The surface that the nanobody covered was almost entirely helical, and most of it came from one stretch near the end of the target's sequence. The target was an actinomycete protein annotated as HTH-type transcriptional repressor Sco4008 C-terminal domain-containing protein, and the sequence used may be a single domain of it.

Target sequence: MDPTDLPGYAGRIHDYFAAQPEHFRLMTWGQLELAAPGVRPDDAIQRAAAHRIEQLRTAQETGHLDPAWDPLDVLVFVNQIAMSWANRPDLARTLSPEDHALHLAARRAAIVAAVQRLFPATP

Starting nanobody (VHH) sequence: QLQLVESGGGLVQAGGSLRLSCTASGSARAMGWFRQGPGKEREFVAVINVKLGLTYYVDSVKGRFTISRDNAKNTLYLQMNSLKSEDTAVYYCAAIGSGFSLGVYWGKGTRVTVSS

Computed backbone of the complex, before any changes:
């Protein structure tokens, strides 16, 4: 994750799950399992999240990200926007692979623009 | 039924420029360009969202190609600069209609040949 280019990061996450929908399904099942009673997150997951939060805080301190935001909110919002279409196969399903490519590109443009309006890329 | 008619293809030397046009018979939510080179599968080139003008390009054309639209004429453009031999292809216009359908309409294509 490049915290100075969150729009670009969001576009890459969109591309990843568009190319690897089975990885999105596995991640979704893992999130459901973490919601179960008595289940604790793996230490590696917790360390990865903490590392990303520190990257966002550093970007706020150096003037690359608006310091008014809670960095955990930033992380959650950017990831949810980036995965928004992966979460809606009911709306995303197309009749043919040829039609799918244009929809993917148009959705990518929209995702990047939404994140740009919230968390603009900085030099 | 949305109909798309491409024009502006031709023969051009490497390093040259060419502008493609695509006229749509009706409203679209998004429009884009695809291309199919000799012996290759059709690949995405660029897309534009009609209302907000949001664009996205395949990496190989970034900085060289510009997608744009004249909303009054329902006409899509692709300005192609710094052309390379690997840009040789049939270029297809594509559009997503303004309804809730996920169907895509395709033009017949216009041929671009880049000679070295």
């Amino acid at each position: 994750m490049d915290p100075t280019d969150l729009p670009g990061y969001a576009g890459r996450i969109h591309d990843y799950f568009a190319a690897q929908p089975e990885h999105f399904r596995l991640m979704t099942w893992g999130q459901l399992e973490l919601a179960a009673p008595g289940v604790r997150p793996d230490d590696a997951i917790q360390r990865a999240a903490a590392h990303r939060i520190e990257q966002l805080r550093t970007a706020q301190e150096t003037g690359h990200l608006d310091p008014a935001w809670d960095p955990l909110d930033v992380l959650v919002f950017v990831n949810q926007i980036a995965m928004s279409w992966a979460n809606r196969p009911d709306l995303a399903r197309t009749l043919s692979p040829e039609d799918h490519a244009l929809h993917l590109a148009a959705r990518r443009a929209a995702i990047v623009a939404a994140v740009q309006r919230l968390f603009p890329a900085t030099p | 039924q949305l109909q798309l008619v491409e024009s502006g293809g031709g023969l051009v030397q490497a390093g040259g420029s060419l502008r493609l046009s695509c006229t749509a018979s009706g409203s679209a939510r998004a429009m884009g360009w695809f291309r199919q080179g000799p012996g290759k599968e059709r690949e995405f080139v660029a897309v534009i969202n009609v209302k907000l003008g949001l664009t996205y390009y395949v990496d190989s054309v970034k900085g060289r190609f510009t997608i744009s639209r004249d909303n009054a004429k329902n006409t899509l453009y692709l300005q192609m600069n710094s052309l390379k031999s690997e840009d040789t292809a049939v270029y297809y216009c594509a559009a997503i209609g303004s309804g809730f359908s996920l169907g895509v309409y395709w033009g017949k294509g216009t041929r671009v040949t880049v000679s070295s």

Nothing was assayed; every structure and every effect on binding was a model's prediction. Residues were numbered sequentially along each chain, without an antibody numbering scheme. Each mutant was compared with the baseline, meaning the best design up to that point. The first baseline was the starting nanobody, which could not be placed on the target with confidence.

## Mutant 1: G97S

In this binder, G97S was predicted to reduce binding. The edit added a small polar side chain to CDR3, the third of the nanobody's binding loops. Glycine allows backbone shapes that serine adopts less easily, so the loop may have been constrained, but neither version had a reliable pose against which to check this. Gly97 stayed.

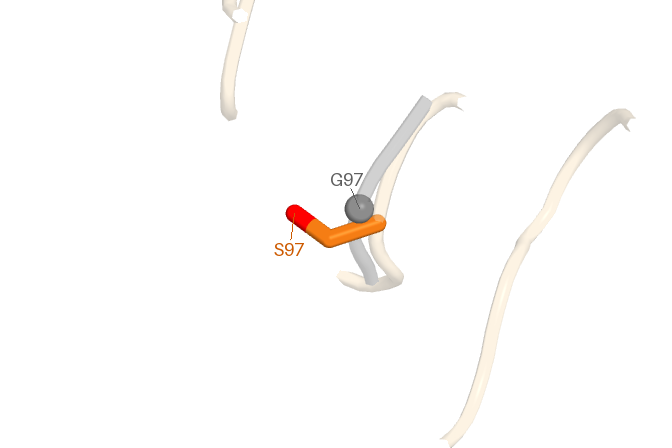
Close-up of G97S, with the old side chain gray and the new one orange; target residues are blue in close-ups, though none is near enough to appear here. These views use one predicted model apiece and draw its polar contacts as dashes; the discussion ignores those that don't recur across predictions.

## Mutant 2: A94W and L102N

Together, A94W and L102N rendered the modelled binder less sticky toward the target. One edit put a bulky ring at the base of CDR3, and the other exchanged a hydrophobic side chain farther along the loop for an amide. With no dependable contacts before or after, the loss could not be assigned to either edit, and both were dropped.

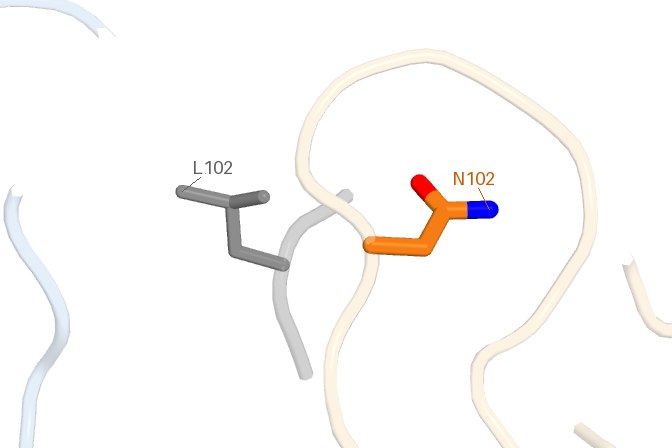
Close-up of L102N, with the old binder laid onto the new pose and no target residue near enough to draw.

## Mutant 3: A94R

The A94R variant was expected to bind the target less tightly than the baseline. A long, positively charged side chain replaced a methyl group where CDR3 leaves the framework. The position may have had little room for it, although the placement of the binder was too uncertain to show a clash. The edit was discarded.

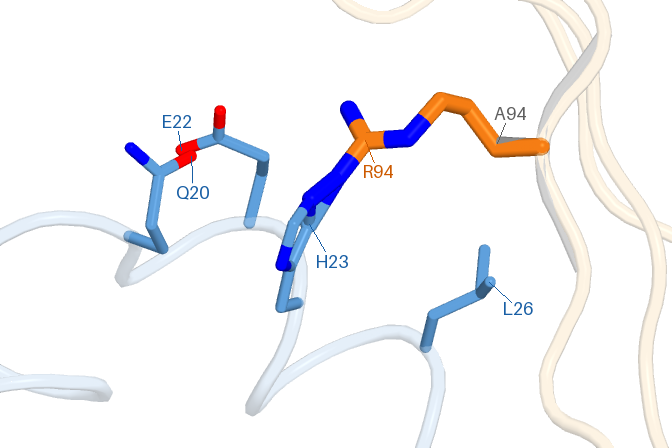
Close-up of A94R, with the old binder laid onto the new pose and target Gln20, Glu22, His23 and Leu26 drawn.

## Mutant 4: I96F

In the I96F variant, predicted recognition of the target was poorer. This CDR3 position remained hydrophobic but traded a branched side chain for a larger, flat ring. Neither version settled into a trustworthy pose, so the result only suggested that hydrophobicity alone was not enough here. Ile96 was retained.

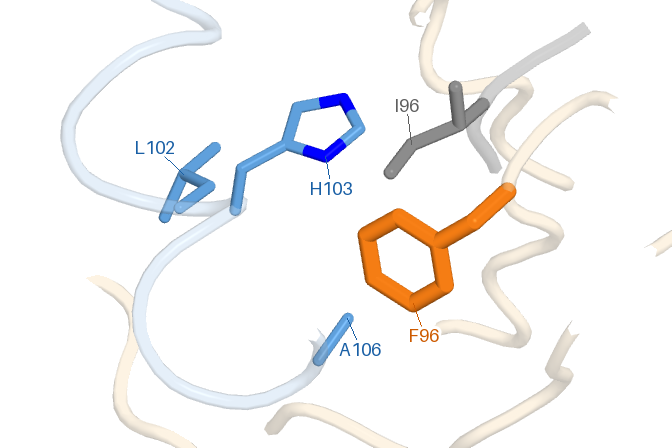
Close-up of I96F with target Leu102, His103 and Ala106.

## Mutant 5: M31V

M31V reduced the computed binding of this nanobody. Binder Met31 lay at the end of CDR1, in a position that usually points into the core of the fold. A shorter valine might have supported the nearby loops less well, but there were no reliable contacts to explain the result. The methionine stayed.

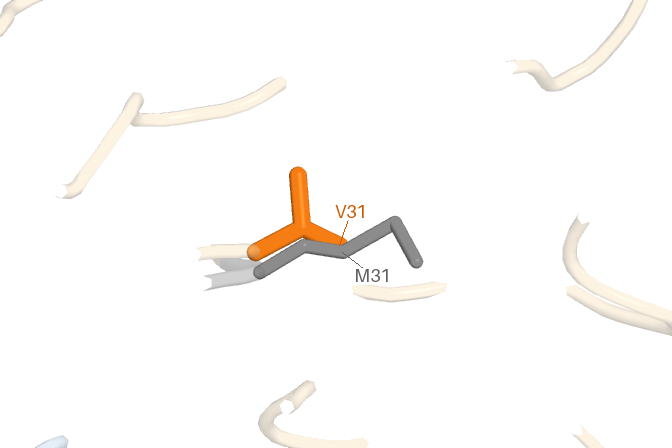
Close-up of M31V, with no target residue close enough to be shown.

## Mutant 6: V104M

V104M left the binder less sticky toward the target in the prediction. Near the end of CDR3, a compact, branched valine gave way to a longer and more flexible methionine. The compact shape may have suited this spot better, though the binding arrangement remained unresolved for both. The baseline was unchanged.

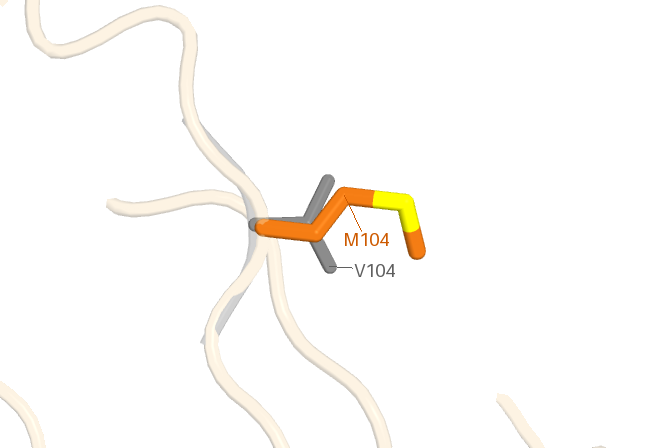
Close-up of V104M, with the old binder superimposed on the new pose and no target residue within drawing range.

## Mutant 7: G32T and V47M

The variant carrying G32T and V47M was predicted to bind less tightly than the baseline. Both edits added bulk on neighbouring strands of the binder, one just after CDR1 and the other at the start of CDR2. Crowding was a possible cause, but no credible pose supported it and the two edits were not separated. Neither was kept.

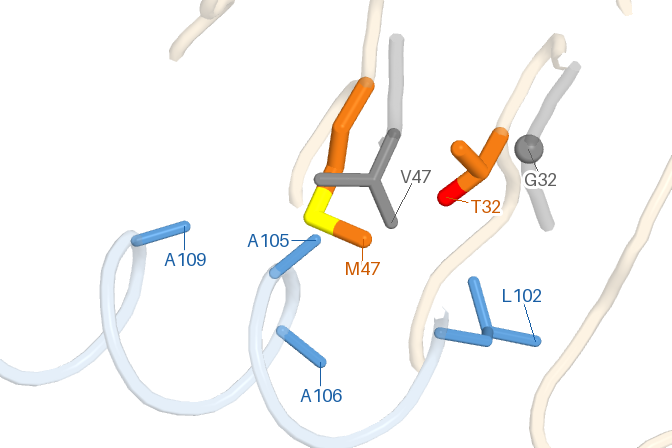
Close-up of V47M and G32T with target Leu102, Ala105, Ala106 and Ala109.

## Mutant 8: A95L

With A95L, modelled recognition of the target was poorer. The edit enlarged a small residue near the base of CDR3, where extra bulk could have altered the path of the loop. This remained conjecture, since neither design could be positioned with confidence. Ala95 was retained.

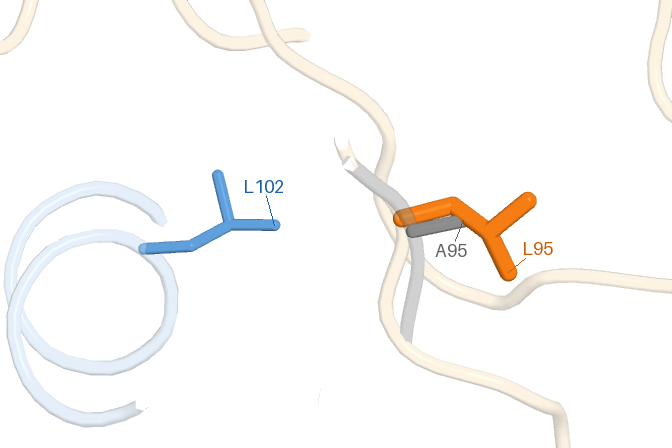
Close-up of A95L with target Leu102.

## Mutant 9: V47M and Y56D

In this binder, V47M combined with Y56D lowered predicted binding. The edits flanked CDR2, lengthening one hydrophobic side chain and replacing an aromatic ring with a short, negatively charged group. Again, no firm contacts were available. Met47 had now appeared in two poorer mutants, but never alone, so its own effect was unknown. Both edits were set aside.

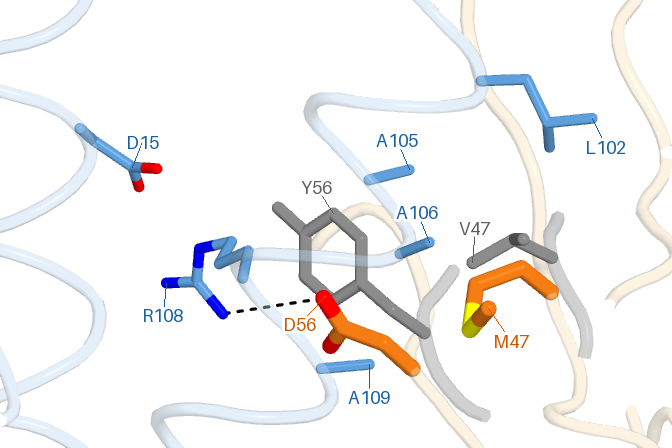
Close-up of V47M and Y56D with target Asp15, Leu102, Ala105, Ala106, Arg108 and Ala109.

## Mutant 10: I96T

I96T was computed to make the binder less sticky toward the target. Threonine preserved the branching of isoleucine at this CDR3 position but was smaller and more polar. Taken with I96F, the result suggested that both shape and nonpolar character mattered, although there was still no dependable view of the interface. Ile96 stayed.

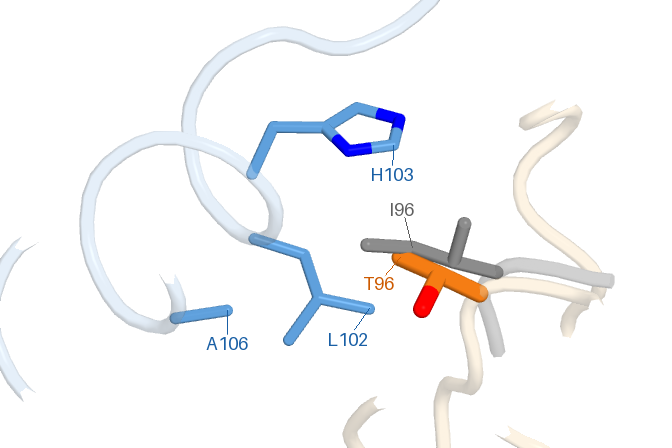
Close-up of I96T with target Leu102, His103 and Ala106.

## Mutant 11: I96L and V104S

The variant with I96L and V104S was expected to hold the target less tightly than the baseline. Within CDR3, the first edit moved a side-chain branch without changing size, and the second replaced a nonpolar group with a small polar one. The uncertain poses did not reveal which mattered, and the starting design remained the baseline.

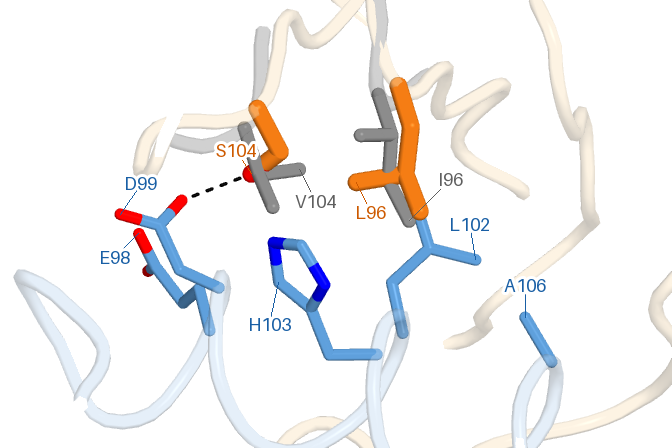
Close-up of V104S and I96L with target Glu98, Asp99, Leu102, His103 and Ala106.

## Mutant 12: N49L

In the N49L variant, predicted recognition of the target was better. With asparagine at this CDR2 position, the binder had lacked a reliable pose. With leucine it acquired one, in which the new side chain rested against target Ala106, Ala109 and Ala110.

These alanines lay on adjacent turns of a helix, where their methyl groups offered a low, nonpolar patch. Alanine side chains cannot satisfy the hydrogen-bonding needs of an asparagine amide, whereas leucine, of similar size, can cover them without burying a polar group. That match probably accounted for the gain. N49L was carried forward in the new baseline.

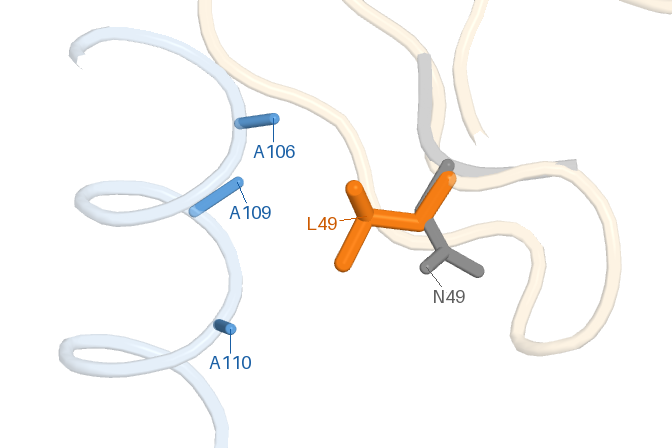
Close-up of N49L with target Ala106, Ala109 and Ala110.

## Mutant 13: A94S and G103S

Added to this binder, A94S and G103S boosted predicted binding. Neither CDR3 residue did much at the interface directly. Ser94 only grazed target Leu102, as Ala94 had, and Ser103 made no lasting contact where Gly103 had brushed target Asp99.

The new contacts appeared elsewhere. The binder's own Leu102 settled against target Leu91, while binder Trp106 lay against target Glu98 and formed a hydrogen bond to target Asp99. The serines may have adjusted or stiffened the loop so that its neighbours met the target more closely, but neither could be credited alone. Both joined N49L in the baseline.

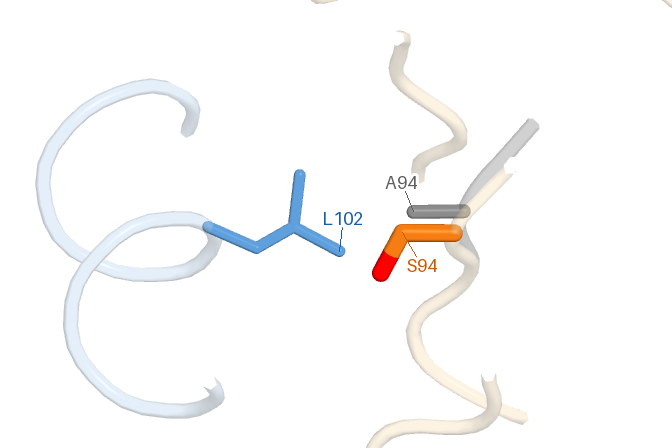
Close-up of A94S with target Leu102.

## Mutant 14: I96D

I96D rendered the modelled binder far less sticky toward the target. In the baseline, binder Ile96 had nestled against target Leu102 and His103; with aspartate there, the binder could no longer be placed reliably. Burying a carboxylate against leucine would strip it of water with little in return, which was a likely reason for the large loss. Together with the earlier phenylalanine and threonine results, this pointed to a preference for a medium-sized aliphatic side chain. Ile96 was kept.

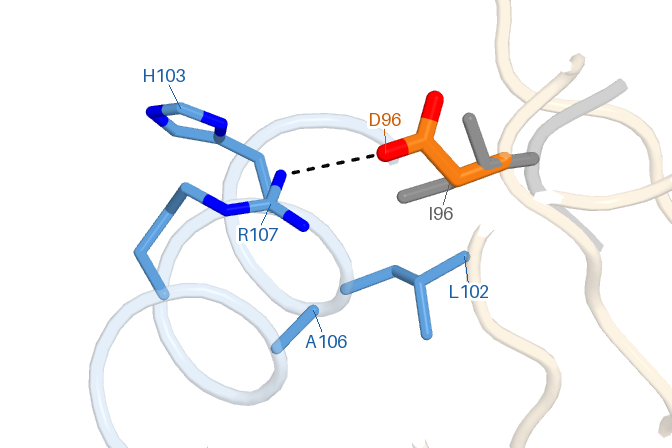
Close-up of I96D with target Leu102, His103, Ala106 and Arg107.

## Mutant 15: S94V and V104N

The variant combining S94V and V104N was predicted to bind far less tightly than the baseline. Beforehand, binder Ser94 had just reached target Leu102, and binder Val104 had leaned on target Asp99 and Leu102. Afterward, no convincing pose remained. Valine may have crowded the base of CDR3, or asparagine may have disrupted the packing near the end of the loop, and the paired edits could not distinguish these explanations. Both were rejected.

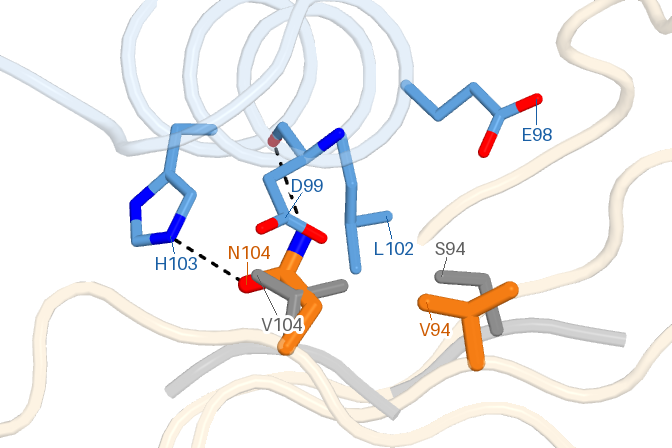
Close-up of V104N and S94V with target Glu98, Asp99, Leu102 and His103.

## Mutant 16: L54A

With L54A, computed recognition of the target improved. Binder Leu54, in CDR2, had lain against target Ala113, whereas the smaller alanine met target Ala109, one helical turn away. A hydrogen bond between binder Tyr56 and target Arg108 was lost at the same time.

The contacts therefore did not readily explain the gain. One possibility was that a shorter side chain let CDR2 sit more comfortably on the alanine patch, outweighing the lost bond. L54A was carried forward with the three edits already in the baseline.

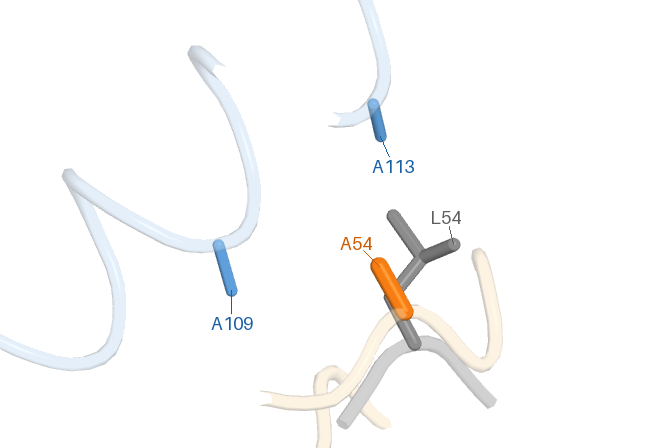
Close-up of L54A with target Ala109 and Ala113.

## Mutant 17: V104T

In this binder, V104T did not appreciably alter predicted binding. In the current baseline, binder Val104 rested against target Asp99. Threonine, which has nearly the same shape, preserved that contact, added a hydrogen bond to the aspartate and also reached target Leu102. The new bond may only have repaid the cost of removing water from the two polar groups. With no clear advantage to the edit, Val104 stayed.

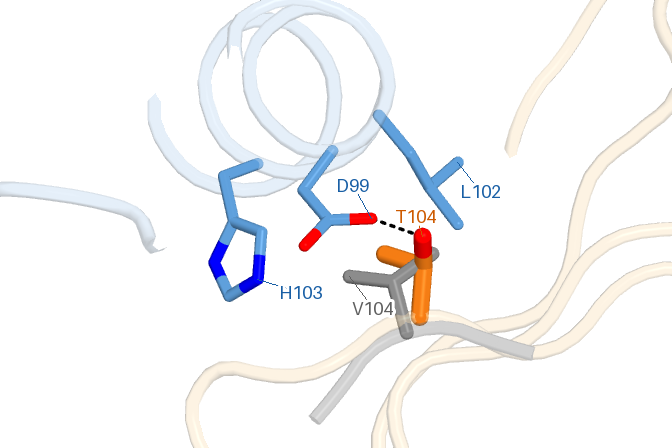
Close-up of V104T with target Asp99, Leu102 and His103.

## The final design and the target's preferences

The best design overall was mutant 16, which carried N49L, L54A, A94S and G103S. Its predicted binding was far better than that of the starting nanobody, and its interface was modelled with moderate confidence.

Final sequence: QLQLVESGGGLVQAGGSLRLSCTASGSARAMGWFRQGPGKEREFVAVILVKLGATYYVDSVKGRFTISRDNAKNTLYLQMNSLKSEDTAVYYCSAIGSGFSLSVYWGKGTRVTVSS

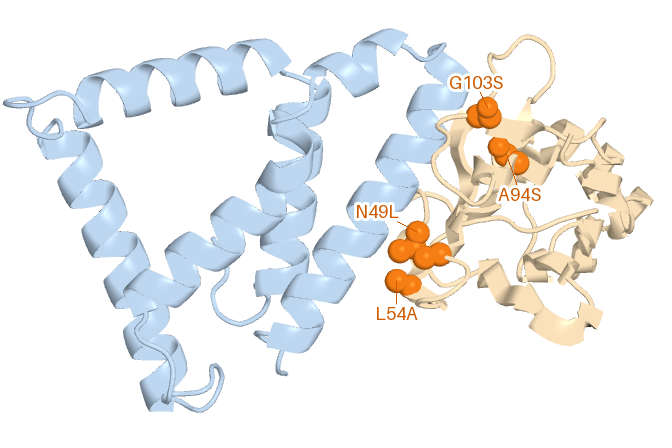
The whole final complex, with the target pale blue, the binder pale orange and the side chains that differ from the start shown as orange spheres.

The predictions favored a binder that covered the target's alanine-rich helix with nonpolar side chains of fitting size. Leucine at binder position 49 lay over target Ala106, Ala109 and Ala110, while alanine was preferred to leucine at position 54. Binder Val47 met target Leu102, Ala105 and Ala106. Aromatic binder residues extended this surface, with Phe34 on target Ala101 and Leu102, Phe44 on Ala105, and Tyr56 on Ala105 and Arg108. In CDR3, isoleucine was the favored residue at position 96, against target Leu102 and His103, and binder Leu102 engaged target His103 through both packing and a backbone hydrogen bond.

The acidic end of the site was met by polar partners. Binder Arg42 formed a salt bridge with target Glu98, and binder Trp106 lay against that glutamate while hydrogen-bonding to target Asp99, although neither binder position was varied. Nearby, binder position 104 accepted a compact, branched side chain, either valine or threonine, and serines at positions 94 and 103 were favored as a pair.

The predictions argued most strongly against aspartate at binder position 96 and against the combination of Val94 and Asn104. On weaker structural evidence, they also disfavored asparagine at 49, phenylalanine or threonine at 96, bulky residues at 94 and 95, methionine at 104, valine at 31 and serine at 97. Overall, they favored close nonpolar packing along the helix, small residues at the base of CDR3, and charge kept to the edge of the interface.